Nanobody Variants Against a DUF1904 Family Protein

The starting design was a nanobody (VHH) that sat against a DUF1904 family protein from Brevibacillus, mainly through its CDR2 loop. All complexes described here were modelled, and all outcomes are predictions rather than measurements.

Target sequence: MPQLLLRGITAEQACNMSEALLSELAEICECGTDNFILECIPTISIFEGKQVQTYPFIHVYWFERGTEVRDRFATCVSKHVLSQGISEVEIAFSIFETNSYYVNGKRCFDEAATEE

Starting design: QVKLEESGGGLVQAGRSLRLSCAASEHLYRLYAVGWFRQAPGKERESVAVIYVGFGIISYADSVKGRFTISRDNAKKTLYLQMNSLKPEDTAVYYCAAKGVRDRDPYSWGQGTQVTVSS

Predicted structure:
């Protein structure tokens, strides 16, 4: 499940774009829209000793799907953010490791699952 | 509850290939996980290859990495297992399995299809 952390983007902007954005991301990732949530991160930005406006920045945490899917994902996210009257946005991806992901205290992706 | 029907099993010589198919009653993209398991005589059922759909992860058993490939056709509601360079130790009943929308949902199972690899 991709995690999208939005900085410098308002909750109103995120709500406006969310349905169309998540529908396209679900097609790109070949999964249901219920795998996505947008999280607006309230941020106070400091530059040269002064509080400044937070630059629009999206951090995506996910499991790697290859460069082609990542490029499509980034292009899609950028398109929708810019449609909210934002003039520029940066997007960065961080990759989860499969052996360090836990659900309810258990490692999620065991190679040797046994059914009995 | 999703219904699963396997096909493509049979008798094959070592070093040859088979492709298994699994027809599902539900769109694969709506599932939490969908995959292939196998059970050899006298052994416990083990995972072979699993797609964790919303995570975009494919997990393979170490014994099949590089030889087996799981794939899906969402339009046809079909899961595949391409089995290359087959070995006698790959002989088992192969099951298609799926989990609903959550990790704690139990697997739904197909009837199984026999794969026998002769030396």
């Amino acid at each position: 499940m991709p995690q999208l952390l939005l900085r410098g983007i308002t909750a109103e902007q995120a709500c406006n774009m969310s349905e169309a954005l998540l529908s396209e991301l679900a097609e790109i990732c070949e999964c249901g829209t219920d795998n996505f949530i947008l999280e607006c991160i309230p941020t106070i930005s400091i530059f040269e000793g002064k509080q400044v406006q937070t630059y629009p920045f999206i951090h995506v945490y996910w499991f790697e799907r290859g460069t082609e899917v990542r490029d499509r994902f980034a292009t899609c996210v950028s398109k929708h953010v810019l449609s909210q009257g934002i003039s520029e946005v940066e997007i960065a991806f961080s990759i989860f490791e499969t052996n360090s992901y836990y659900v309810n205290g258990k490692r999620c992706f065991d190679e040797a699952a046994t059914e009995e | 509850q999703v219904k699963l029907e396997e096909s493509g099993g049979g008798l094959v010589q070592a070093g040859r290939s088979l492709r298994l198919s699994c027809a599902a009653s539900e769109h694969l993209y709506r599932l939490y996980a969908v995959g292939w398991f196998r059970q050899a005589p006298g052994k416990e059922r083990e995972s072979v290859a699993v797609i964790y759909v919303g995570f975009g992860i494919i997990s393979y058993a170490d014994s099949v990495k590089g030889r087996f490939t799981i794939s899906r056709d969402n339009a046809k509601k079909t899961l595949y297992l391409q089995m290359n360079s087959l070995k006698p130790e790959d002989t088992a009943v192969y099951y298609c399995a799926a989990k609903g929308v959550r990790d704690r949902d139990p697997y739904s199972w197909g009837q199984g299809t026999q794969v026998t690899v002769s030396s």

Residues are numbered sequentially along each chain, not by an antibody scheme. The binder's Y52, F55 and I57 gathered around target F109, while the backbone at G54 and F55 hydrogen-bonded to target R65. Binder Y29, V53 and R72 met the target loop spanning E30 to G32. This sequence was the first working design.

1. Y29A+F55Y+G56L altered CDR1 and CDR2. Y29 had rested on target C31, F55 on target M1, F63, Y101 and F109, and G56 had grazed target E64 and R65. The predicted effect was strongly negative. No reliable binding arrangement emerged, so no single change could be blamed.

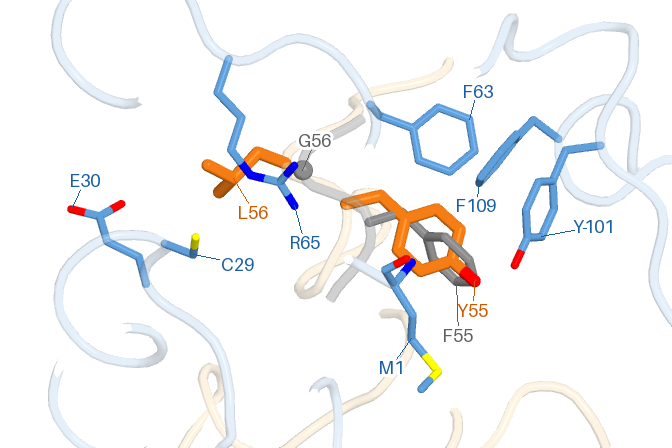
F55Y and G56L near target M1, F63, R65, Y101 and F109, with old side chains gray, new ones orange and target residues blue. Throughout, dashed lines are the polar contacts of just the one model drawn; some don't hold up in repeat predictions, and the text doesn't count them.

2. In Y29V+V53I+R104P, the first two changes replaced residues lying against target C31, while R104 in CDR3 had no stable partner. The variant was predicted to improve binding and became the working design. V29 kept the backbone hydrogen bond to target G32 and touched E30 as well as C31. I53 stayed on C31, and P104 made no lasting contact. Branched aliphatic side chains may suit this loop, though the changes were not separated.

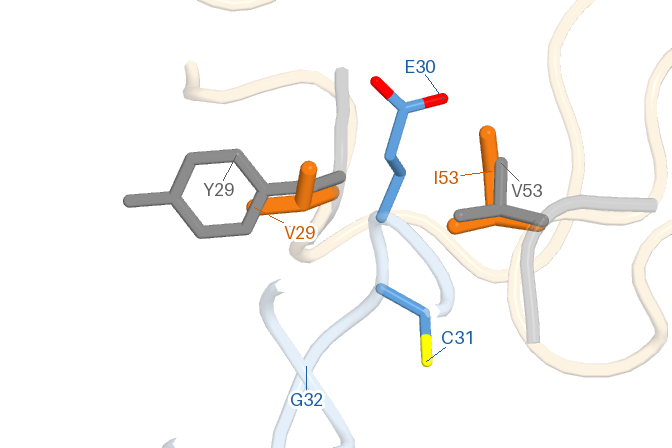
Y29V and V53I beside target E30, C31 and G32.

3. Y32N+V50L+G56F replaced residues that brushed target C108, packed against target E111 and skimmed target R65, respectively. Binding was predicted to be severely impaired, and the model found no convincing placement. A side chain at 56 may crowd R65 or strain a turn that needs glycine's flexibility.

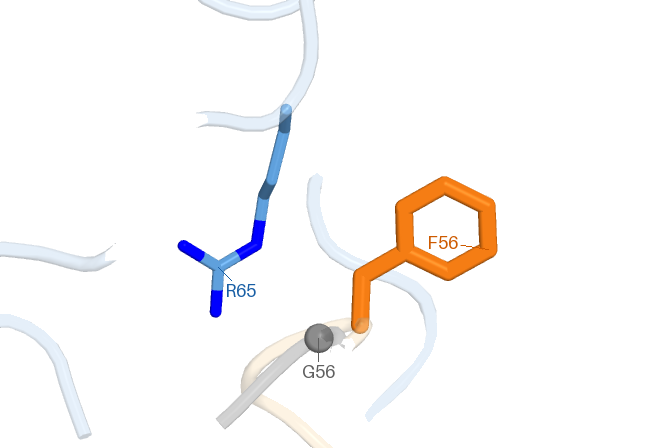
G56F near target R65, with the variant overlaid on the earlier design's pose.

4. V29T+Y52I+F55Y changed the valine on target E30 and C31, the tyrosine that touched target F109 and hydrogen-bonded to E111, and the phenylalanine among the target's aromatic rings. The predicted effect was negative. Y55 retained its neighbours, but I52 lost the bond to E111 and T29 the backbone bond to target G32. Isoleucine has no hydroxyl to offer a carboxylate, which may explain part of the decline.

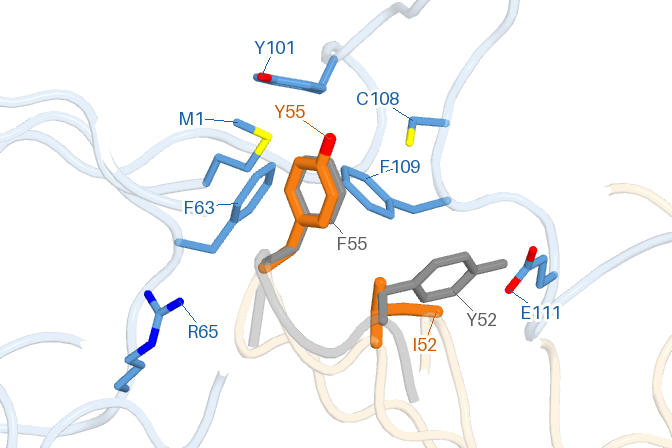
F55Y and Y52I with target M1, F63, R65, Y101, F109 and E111.

5. I53V+F55Y+I57L made conservative changes in CDR2, where I53 touched target C31, and F55 and I57 shared target F63 and F109. The variant was predicted to impair binding greatly and gave no dependable pose. Since valine had served at 53 in the starting design, the added hydroxyl at 55 or the altered branching at 57 seemed likelier causes.

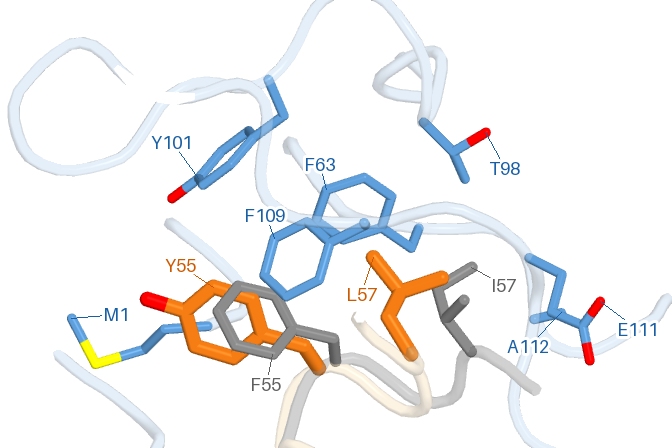
F55Y and I57L near target M1, F63, T98, Y101 and F109.

6. V29T+F55Y+G56D put polar groups on the contact with target E30 and C31, on the ring beside target F63, and at the glycine next to target R65. The effect on predicted binding was negative. T29 kept its contacts and D56 leaned on R65, but the backbone at 55 lost its hydrogen bond to that arginine. An opposite charge nearby apparently did not compensate.

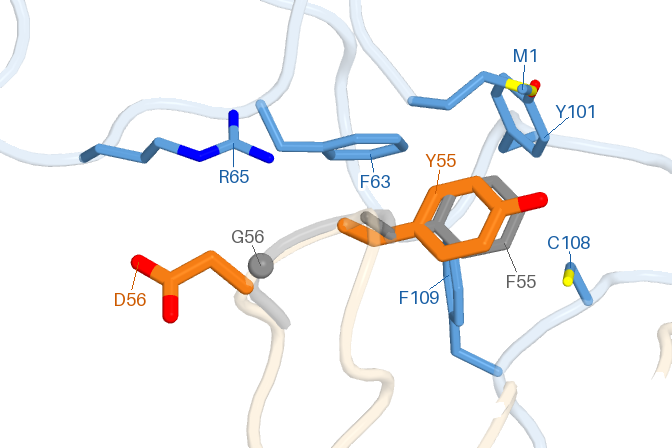
F55Y and G56D with target M1, F63, R65, Y101 and F109.

7. R30N+I57V+K99R shortened the residue lying on target F63, T98 and F109, and changed CDR1 and CDR3 residues that had no regular contacts. The predicted effect was positive, and all three changes entered the working design. V57 preserved the isoleucine's contacts, N30 remained free, and R99 just reached target E111. A closer fit at 57 or arginine's reach toward the acid could have contributed.

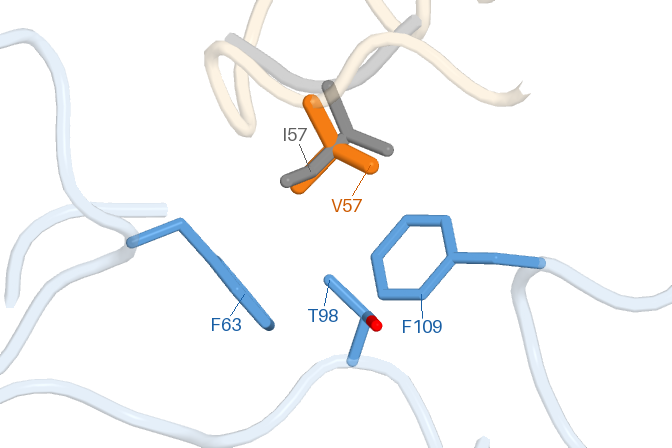
I57V against target F63, T98 and F109.

8. V29Y+V57I+R99K restored starting residues at the contacts with target C31, F63 and E111, respectively. Predicted binding was much impaired. The nanobody shifted, K99 no longer reached E111, and both position 29 and framework N74 lost hold of target E30. This supported the earlier changes as a group without ranking them.

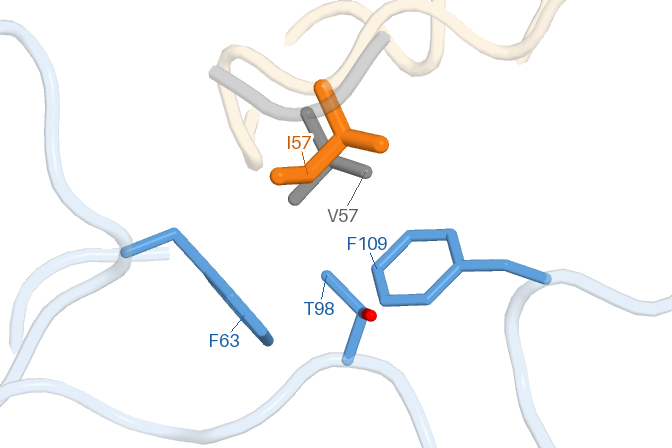
V57I against target F63, T98 and F109.

9. F55L+G56D+R102N removed the ring from the target's aromatic patch, the glycine near target E64 and R65, and a CDR3 arginine resting on target M1. The predicted effect was strongly negative, with no trustworthy complex. Leucine is hydrophobic but may not replace a flat ring here, although the other changes could also have mattered.

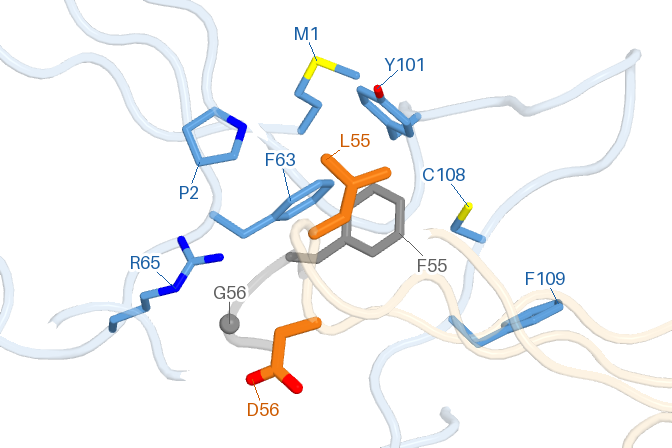
F55L and G56D near target M1, F63, R65, Y101 and F109.

10. Y32F+F55G+V57G took the hydroxyl from a tyrosine grazing target C108 and stripped away the side chains covering target F63 and F109. The variant was predicted to impair binding severely and could not be placed with confidence. The glycines probably removed much of the hydrophobic core of the interface.

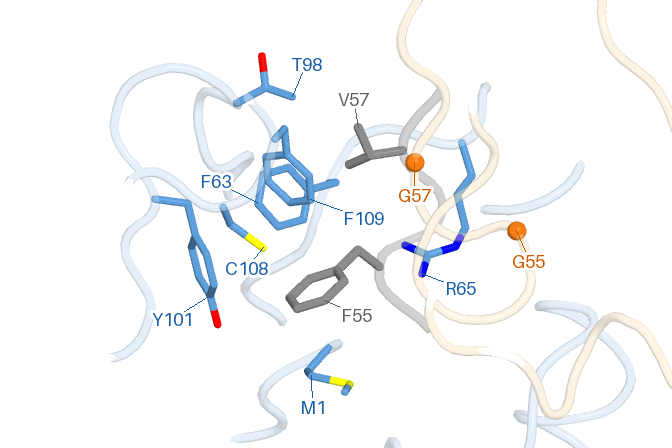
F55G and V57G near target F63, T98, Y101 and F109, overlaid on the earlier design's pose.

11. V29T+A33S+V34I was confined to CDR1, where only V29 of these residues touched the target, at E30 to G32. The predicted effect was neutral, and the working design stood. T29 reproduced the valine's contacts, S33 and I34 made none consistently, and V50 gained packing on target E111. Threonine's valine-like shape probably sufficed, which pointed to the accompanying changes in variants 4 and 6.

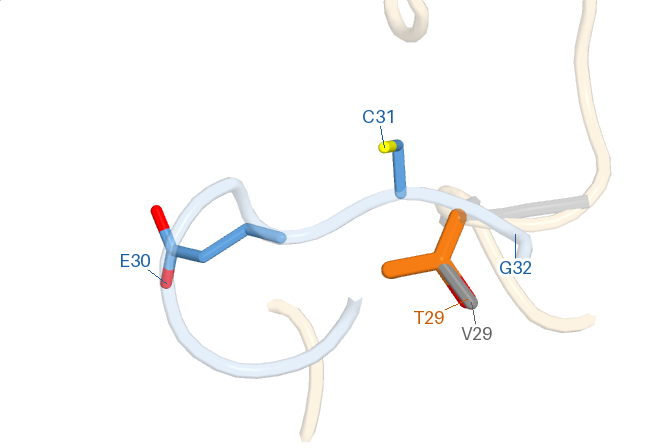
V29T beside target E30, C31 and G32.

12. L28I+P106K changed a CDR1 and a CDR3 residue, neither in steady contact with the target. Binding was predicted to improve, and both changes were carried forward. The new side chains also stayed off the target, but binder F37 and V50 now packed against target E111. Any benefit was presumably indirect, perhaps through loop conformation.

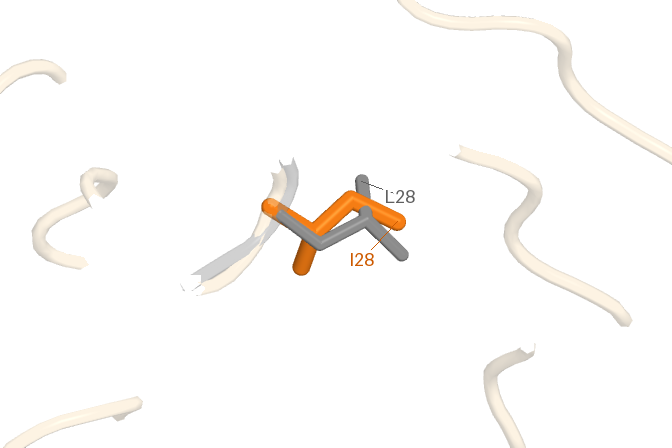
L28I, with no target residue close enough to be drawn.

13. S59Y+R99L+Y107R replaced polar contacts: S59 had hydrogen-bonded to the backbone of target F109, R99 had formed a salt bridge with target E111, and Y107 had hydrogen-bonded to the same glutamate. The predicted effect was negative. All these bonds disappeared, as did the F37 contact. Y59 rested on E111 and R107 only brushed target E111 and E115, suggesting that a nearby positive charge was no substitute for well-placed donors.

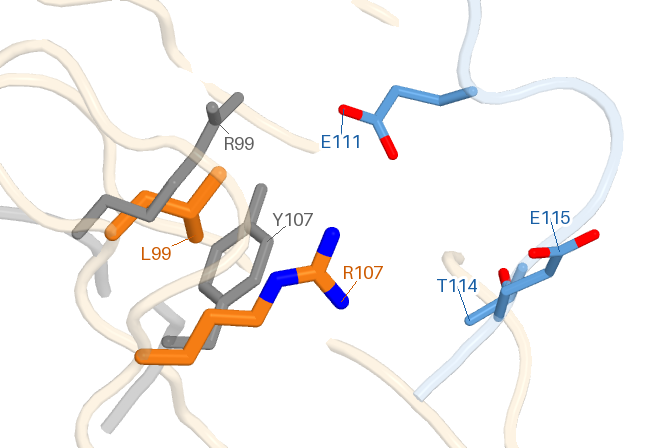
Y107R and R99L near target E111, T114 and E115.

14. V57F+S59V+R99K changed the valine on target F63, T98 and F109, the serine bonded to the F109 backbone, and the arginine paired with target E111. A large impairment of binding was predicted. K99 kept the salt bridge, but F57 lost F109, V59 could not hydrogen-bond through its side chain, and F37 left E111. A loosened grip on F109 was a plausible cause.

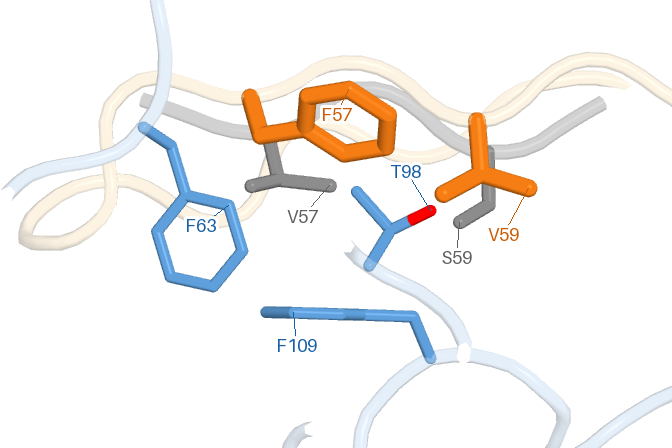
V57F and S59V with target F63, T98 and F109.

15. V29Y+R99K+Y107D enlarged the residue on target E30 and C31 and changed both CDR3 partners of target E111. The predicted effect was markedly negative. Y29 lost E30, neither K99 nor D107 held the target, and binder F37, S47 and V50 all parted from E111. The aspartate may have repelled the glutamate from its niche.

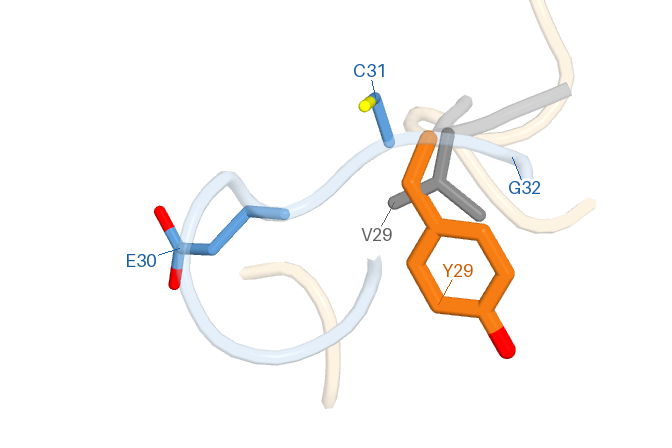
V29Y beside target E30, C31 and G32.

16. F55N+R99L exchanged the ring contacting target M1, F63, Y101, C108 and F109 for a small amide, and the salt-bridge partner of target E111 for a hydrophobic residue. The variant was predicted to impair binding greatly, and no credible pose remained. Because variant 13 had stayed docked with R99L, the loss of F55 was the stronger suspect.

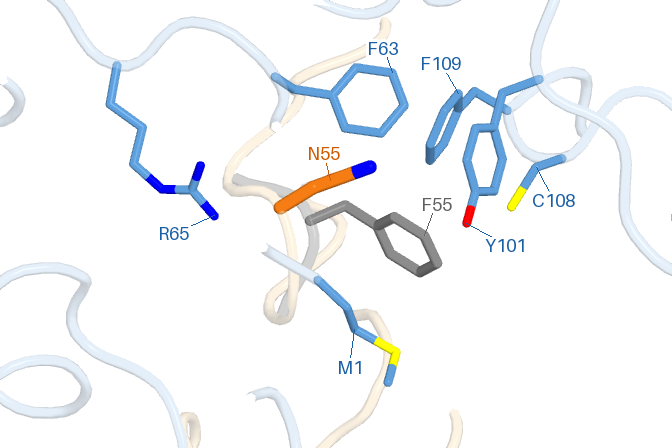
F55N near target M1, F63, Y101 and F109, overlaid on the earlier design's pose.

17. V101P+Y107G altered CDR3, where V101 lightly touched target D34 and Y107 packed on and hydrogen-bonded to target E111. The predicted effect was strongly negative, and the binder's position was left uncertain. Besides removing a partner of E111, the proline and glycine may have reshaped the loop.

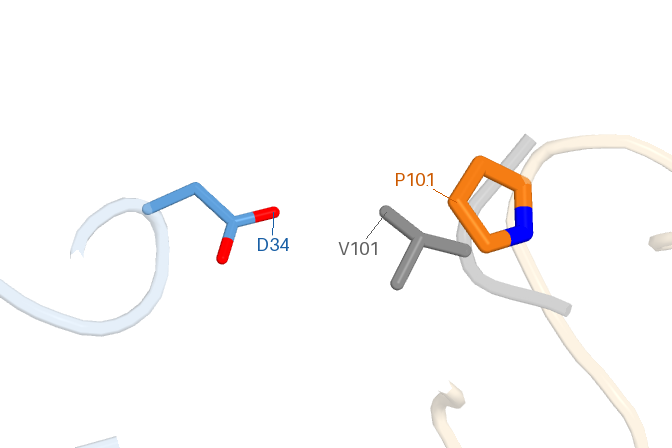
V101P near target D34, overlaid on the earlier design's pose.

18. I28L+V29Y+V57P changed a non-contacting CDR1 residue, the valine on target E30 and C31, and the valine on target F63, T98 and F109. Predicted binding was severely impaired, with no reliable arrangement. Leucine and tyrosine had both allowed docking in the starting design, so distortion of CDR2 by proline was a reasonable inference.

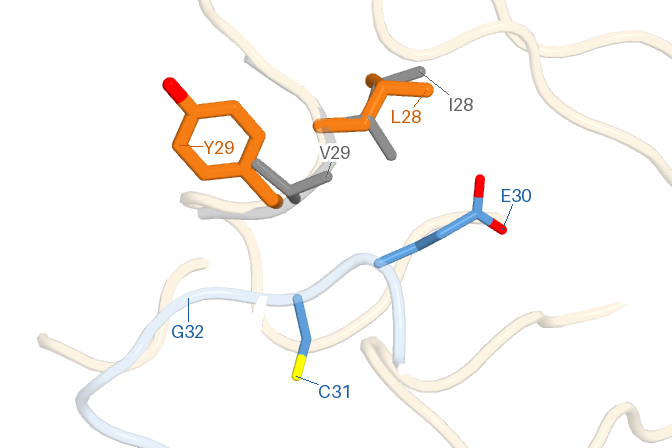
V29Y and I28L near target E30, C31 and G32, overlaid on the earlier design's pose.

The best design overall was variant 12, which differed from the start by L28I+Y29V+R30N+V53I+I57V+K99R+R104P+P106K. It was predicted to bind far better than the starting design, although its modelled interface was only moderately confident.

Final design: QVKLEESGGGLVQAGRSLRLSCAASEHIVNLYAVGWFRQAPGKERESVAVIYIGFGVISYADSVKGRFTISRDNAKKTLYLQMNSLKPEDTAVYYCAARGVRDPDKYSWGQGTQVTVSS

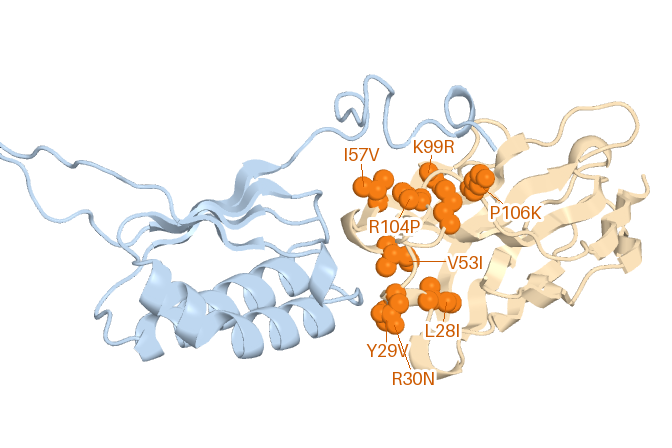
The final complex, with the target pale blue, the binder pale orange and side chains that differ from the start as orange spheres.

The predictions favored a binder that engaged three parts of this target. The hydrophobic patch around target F63, Y101 and F109 was best served by phenylalanine at binder position 55 and a compact valine at 57, with G54 and G56 left intact beside target R65 and S59 bonded to the F109 backbone. The target loop from E30 to G32 suited valine or threonine at 29 and isoleucine at 53, supported by hydrogen bonds from framework R72 and N74. Target E111 favored a charged partner, R99, and hydroxyl donors, Y52 and Y107, in a niche lined by binder F37, S47 and V50.

With the caution that changes were always made in combination, the predictions argued against replacing F55, even with tyrosine, and against any of the side chains tried at 56. They also disfavored tyrosine at 29, a ring, proline or glycine at 57, and removing the donors around target E111 or placing an acid beside it.